# Substitutions in a minibinder against a bacterial thioredoxin family protein

The target was a thioredoxin family protein from a Rhodocyclaceae bacterium, and the starting design was a 73-residue minibinder.

Target sequence: MTTDYTPDAIDQALIDAAAGPLLLDFGTNWCGWCRSARPLVDEIVAAHPLLRHVRIEDGPGRRLGRRYRVRHWPTLVLLSGGEERARVVRPGARDDLAPLLAHLDSQPE

Starting design: DNEERSRELVNFFRRLAEETDGPAKAFALKIVRQFGDADDPSDFMIESAFDYALEVFPEEYREEIRRMYRRLA

All structures and outcomes here were computed, and none has been verified by experiment.

The binder faced the target with its second and third helices. Its Phe27, Ile31, Ser48, Ala49 and Tyr52 gathered around target Trp30, while its Phe35, Ala38, Pro41 and Met45 covered target Pro60. Binder Phe44 lay along the target's Arg71–Trp73 loop. Polar links ran from binder Gln34 to target Trp30 and Glu57, and from binder Glu55 to target Arg35.

Each mutant was built on and compared with the best design so far, called the template. Substitutions always refer to the binder.

## 1. M45Y

Met45, in helix 3, rested against target Gly59, Pro60 and Trp73. With tyrosine there, the modelled interaction got weaker, and no reliable pose emerged. A rigid, hydroxyl-bearing ring may fit poorly where flexible methionine could bend between those residues.

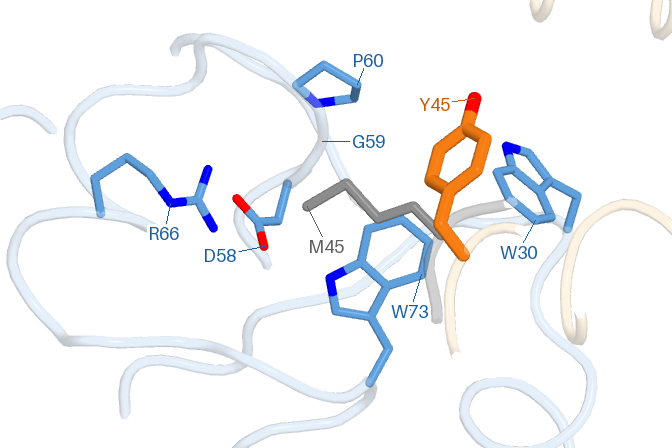
M45Y near target Gly59, Pro60 and Trp73, with the old side chain gray, the new one orange and target residues blue. Only one of the repeated predictions is pictured each time, with dashes for its possible hydrogen bonds; the text goes by what most predictions agree on, which may be fewer bonds.

## 2. E8L

Glu8, in helix 1, had no lasting contact with the target. Leucine was predicted to be tolerated but brought no gain, so the template stayed. It made no steady contact either, probably being too distant to matter.

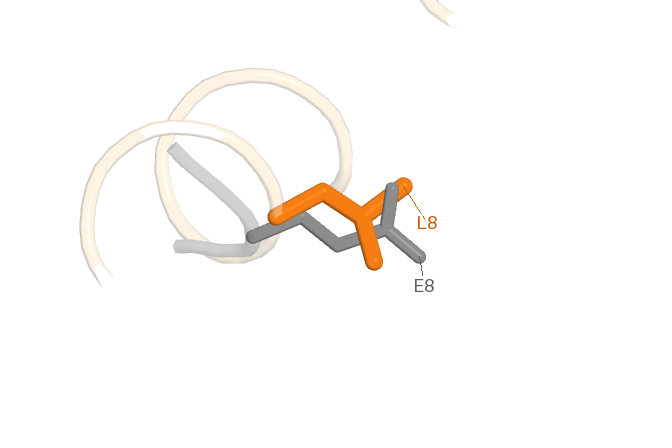
E8L, with no target residue close enough to be drawn.

## 3. F27Y, F44L, E55D

Phe27 touched target Trp30, Phe44 lay against target Arg71, His72 and Trp73, and Glu55 formed a salt bridge with target Arg35. The combination was predicted to be severely damaging, and the binder could not be placed with confidence. An added hydroxyl, a lost ring or a shortened acid could each have contributed.

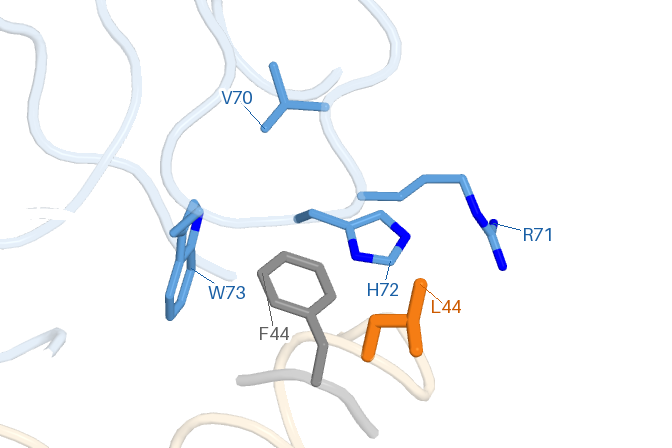
F44L beside target Val70, Arg71, His72 and Trp73.

## 4. M45S, Y52W

Met45 met target Gly59, Pro60 and Trp73, while Tyr52, further along helix 3, leaned on target Trp30 and Arg35. Predicted affinity fell sharply, leaving no dependable pose. Serine may have left a hollow, or tryptophan may have crowded its neighbors.

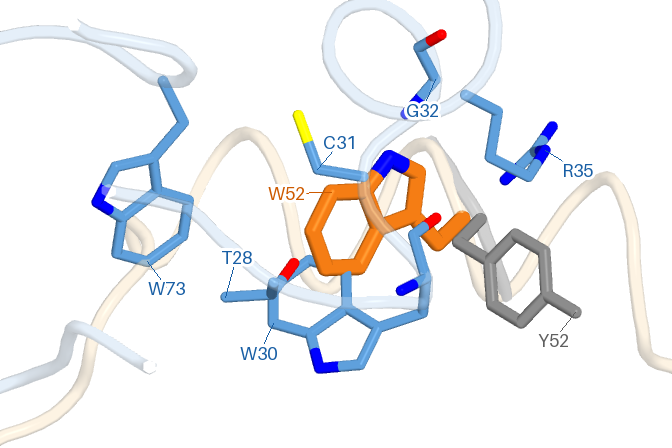
Y52W laid onto the earlier design's pose, near target Trp30, Cys31 and Arg35.

## 5. S42K, A73Q

Neither Ser42, in the loop before helix 3, nor the binder's terminal Ala73 touched the target consistently. This mutant was superior by the score and became the template. The new residues formed no steady contacts either, so the interface did not explain the gain.

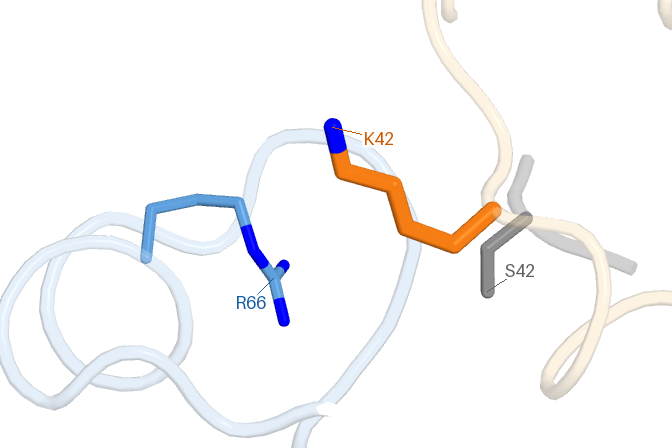
S42K near target Arg66.

## 6. I31M

Ile31, in helix 2, lay against target Trp30. Predicted affinity held level with methionine, and isoleucine was retained. Methionine touched the same ring, suggesting that either aliphatic side chain could supply the nonpolar surface.

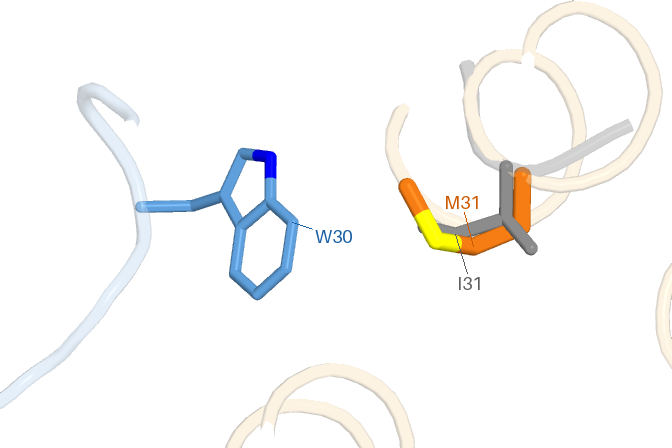
I31M beside target Trp30.

## 7. M45Y, Y52E, E55D

Along helix 3, Met45 contacted target Gly59, Pro60 and Trp73, Tyr52 contacted target Trp30 and Arg35, and Glu55 paired with that arginine. Replacing all three was computed to be highly unfavorable, with no trustworthy pose. M45Y had already been harmful alone, and a charge beside target Trp30 or a shorter acid at 55 may have added to the cost.

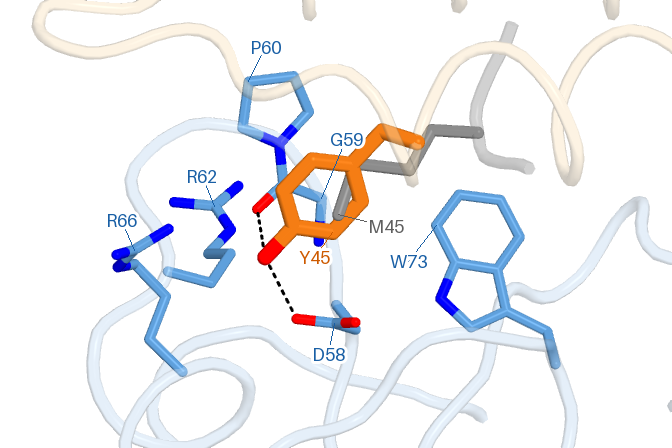
M45Y near target Gly59, Pro60, Arg66 and Trp73.

## 8. A49L

Ala49, in helix 3, only grazed target Trp30. Leucine made the modelled interaction much weaker, and the binder's placement became uncertain. Such light contact might suggest spare room, but the gap was probably too tight for leucine.

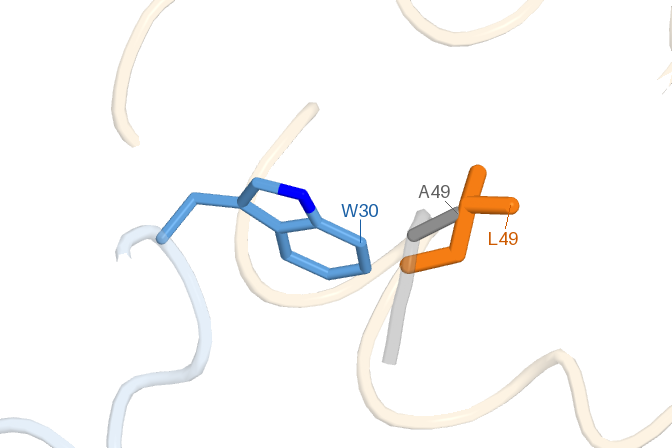
A49L laid onto the earlier design's pose, beside target Trp30.

## 9. Q34M

In the template, Gln34 of helix 2 hydrogen-bonded to target Glu57. Predicted affinity rose greatly with methionine, and this mutant became the template. Met34 nestled against target Trp30, Glu57, Gly59 and Pro60, although binder Lys30 lost its contact with the tryptophan. An exposed hydrogen bond competes with water, so burying nonpolar surface between target Trp30 and Pro60 was probably worth more.

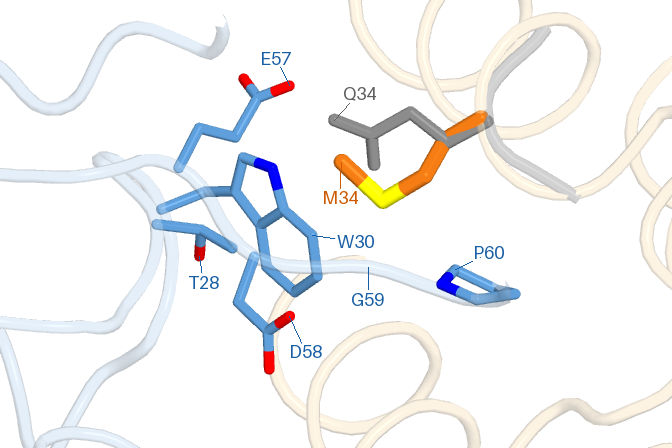
Q34M among target Trp30, Glu57, Gly59 and Pro60.

## 10. M45I, Y52I

Met45 sat against target Gly59, Pro60 and Trp73, and Tyr52 against target Trp30 and Arg35. The double isoleucine mutant was far inferior by the score and had no convincing pose. Hydrophobicity alone was apparently insufficient, perhaps because isoleucine branches near the backbone and has less reach than either original residue.

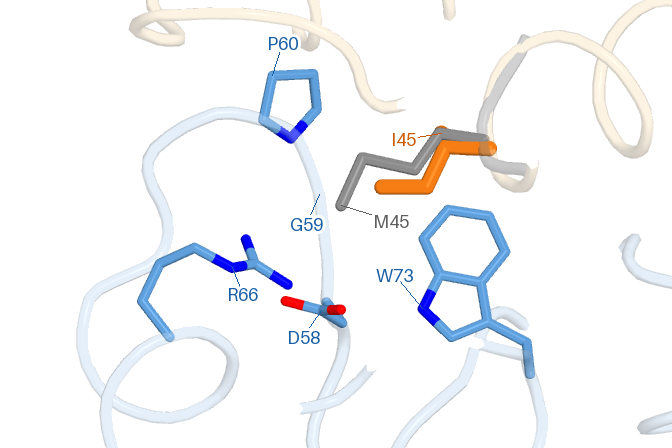
M45I laid onto the earlier design's pose, near target Gly59, Pro60 and Trp73.

## 11. K30E, E55L

Binder Lys30, in helix 2, now formed a salt bridge with target Glu57, as Glu55 did with target Arg35. Changing both left the modelled interaction about as strong, and the template stood.

Leu55 made no steady contact, and Glu30 sat near the like charge of target Glu57. Binder Met34 slipped off target Glu57 and Pro60, and Ala49 off target Trp30. Binder Arg33 took over the bridge to Glu57, which may have compensated, though it also approached the positive target Arg62. Neither original bridge seemed indispensable.

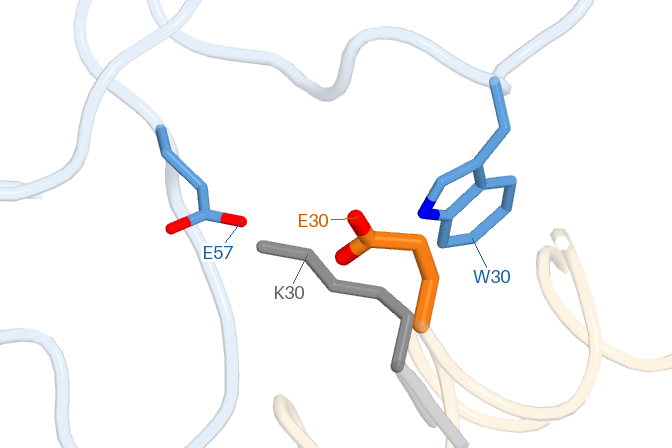
K30E near target Trp30 and Glu57.

## 12. I31Y, D40W

Ile31 touched target Trp30, whereas Asp40, in the loop before helix 3, had no steady partner. Together, the two aromatics were computed to be strongly unfavorable.

Tyr31 still met target Trp30, and Trp40 reached target Gly59, Pro60, Arg66, Arg71 and Trp73, but the pose shifted. Binder Phe35 gained target Trp30 and Trp73, and Phe44 traded target Val70 for Trp33, while Met34 and Pro41 left target Pro60. The added bulk probably displaced a better fit, despite the new contacts.

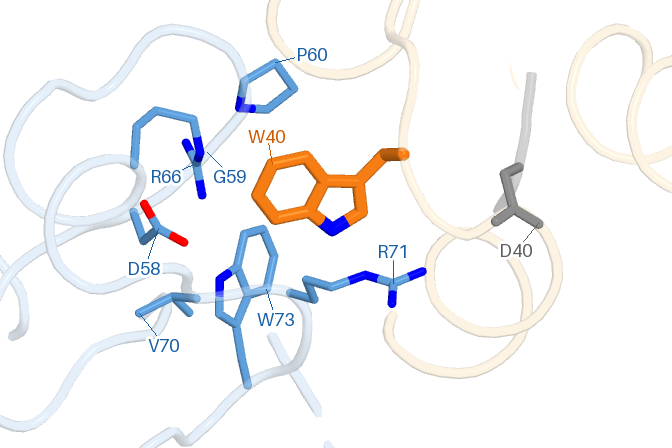
D40W with the old binder laid onto the new pose, near target Pro60, Arg66, Arg71 and Trp73.

## 13. K42R, A49K, E55K

Lys42 brushed target Arg66, Ala49 touched target Trp30, and Glu55 paired with target Arg35. Predicted affinity dropped steeply, and no credible pose remained. Lysine at 49 may have been too long, as leucine seemed too large, and the positive charges at 42 and 55 may have been repelled by the target's arginines.

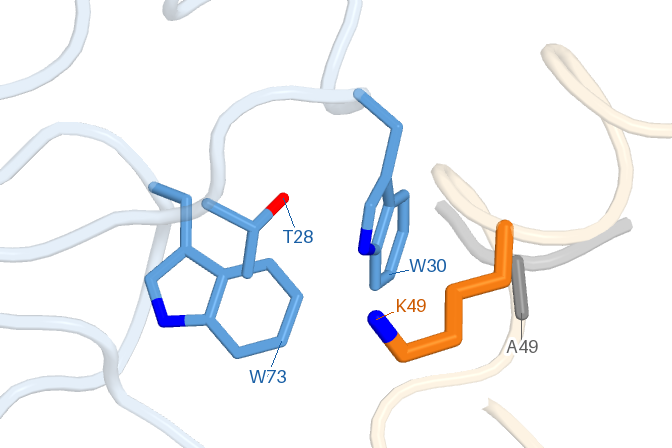
A49K laid onto the earlier design's pose, near target Thr28, Trp30 and Trp73.

## 14. A49V

Ala49 presented its methyl group to target Trp30. Valine was predicted to be very damaging in this template. It still touched the tryptophan, but binder Pro41 lost target Pro60 and Phe44 lost target Val70. The extra bulk may have nudged helix 3 out of position.

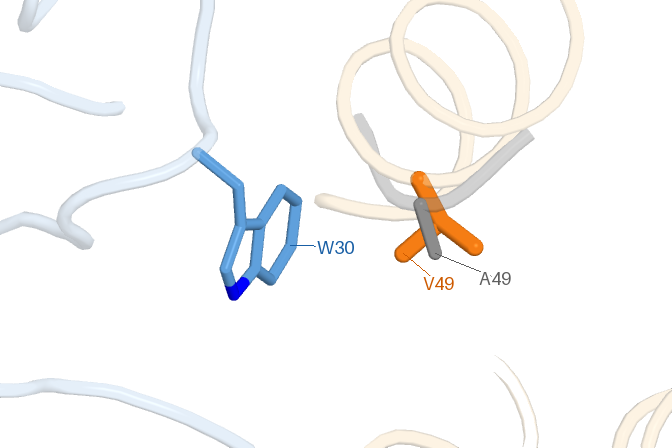
A49V beside target Trp30.

## 15. M45F

Met45 fitted against target Gly59, Pro60 and Trp73. With phenylalanine, the modelled interaction became far weaker. The ring kept the same partners, but binder Pro41 came away from target Pro60. Since tyrosine had also fared poorly, the likely problem was the ring's shape more than any hydroxyl.

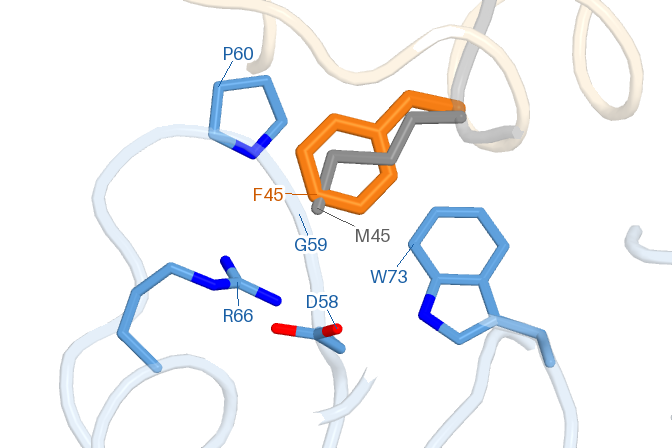
M45F near target Gly59, Pro60 and Trp73.

## 16. D1S, D37G, A49V

Asp1, at the binder's N-terminus, and Asp37, in the loop after helix 2, had no steady target contacts, while Ala49 touched target Trp30. This set was predicted to be advantageous and became the template.

Ser1 and Gly37 formed no lasting contacts. Val49 met target Trp30, and binder Pro41 again lost target Pro60, but this time Phe44 kept target Val70. Because valine alone had been damaging, its effect evidently depended on context. Glycine might have let the loop accommodate it, but neither aspartate substitution was tested separately.

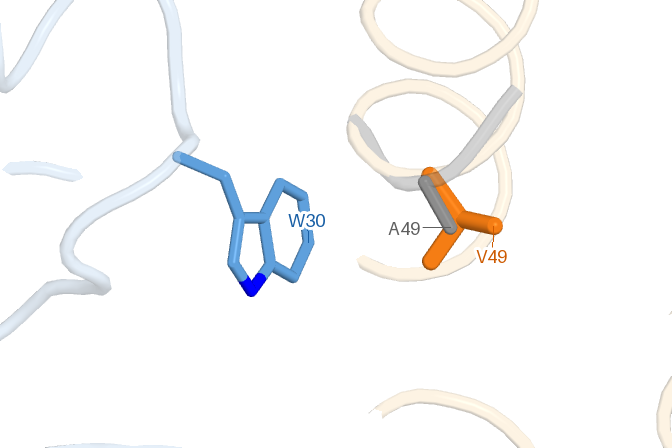
A49V against target Trp30.

## 17. K42D, F44L, Y52N

Lys42 skimmed target Arg66, Phe44 spanned target Val70 through Trp73, and Tyr52 rested on target Trp30 and Arg35. By the score this mutant was greatly inferior, and its pose was unreliable. Both mutants containing F44L had done badly, hinting that the ring mattered, although it was never replaced alone.

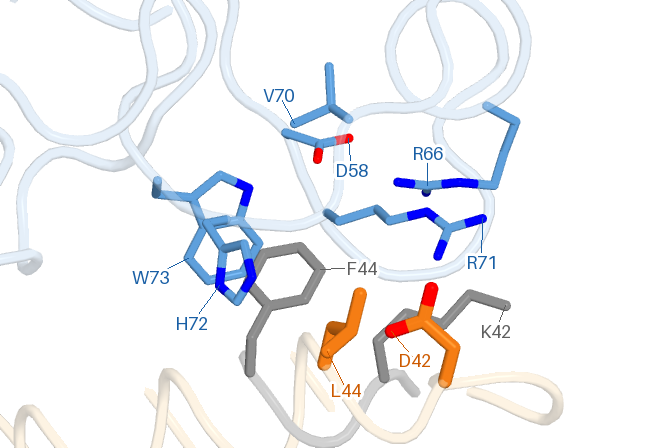
F44L and K42D near target Arg66, Val70, Arg71, His72 and Trp73.

## 18. Y52N, E55L

Tyr52 contacted target Trp30 and Arg35, and Glu55 bridged to the same arginine. The pair was predicted to be tolerated, without improving on the template.

Asn52 touched target Trp30 and Cys31 and hydrogen-bonded to the backbone of target Gly32, while Leu55 had no steady partner. Binder Lys30 exchanged its bridge to target Glu57 for contact with Trp30, Met34 reached target Thr28, and Pro41 regained target Pro60. These gains plausibly offset the losses, and suggested that Y52N alone did not explain the previous result.

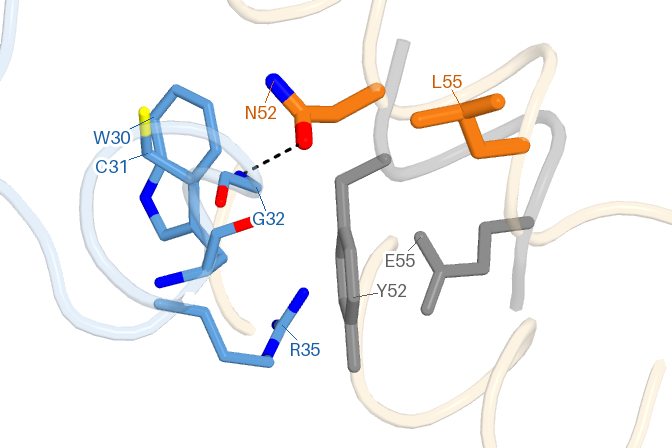
Y52N and E55L near target Trp30, Cys31, Gly32 and Arg35.

## The best design and what the target wants

Mutant 16 was the best overall, carrying D1S, Q34M, D37G, S42K, A49V and A73Q. It was far superior to the start by the score, with a confidently predicted interface.

Final design: SNEERSRELVNFFRRLAEETDGPAKAFALKIVRMFGGADDPKDFMIESVFDYALEVFPEEYREEIRRMYRRLQ

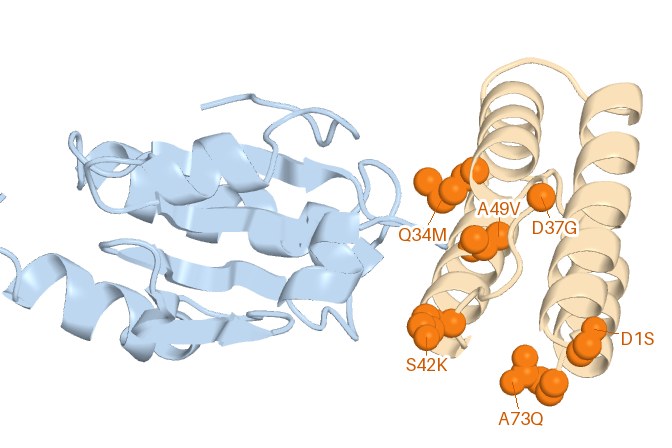
The final complex, with the target pale blue, the binder pale orange and side chains that differ from the start as orange spheres.

The predictions favored close nonpolar packing around target Trp30, Pro60 and Trp73. Methionine at binder position 34, spanning Trp30 and Pro60, gave the clearest gain, and methionine at 45 outperformed both aromatic replacements. Binder Phe27, an isoleucine or methionine at 31, and Ser48 lined target Trp30, while Phe35 and Ala38 covered target Pro60. Phenylalanine at 44 seemed worth keeping against target Val70–Trp73, on less direct evidence. Position 49 favored a small side chain, with valine succeeding only alongside D1S and D37G.

The rim was more forgiving: the salt bridges from binder positions 30 and 55 could be given up, and asparagine could replace Tyr52 alongside Leu55. The predictions argued against rings at 45, large side chains at 49, paired aromatics at 31 and 40 and, more tentatively, added positive charge facing the target's arginines.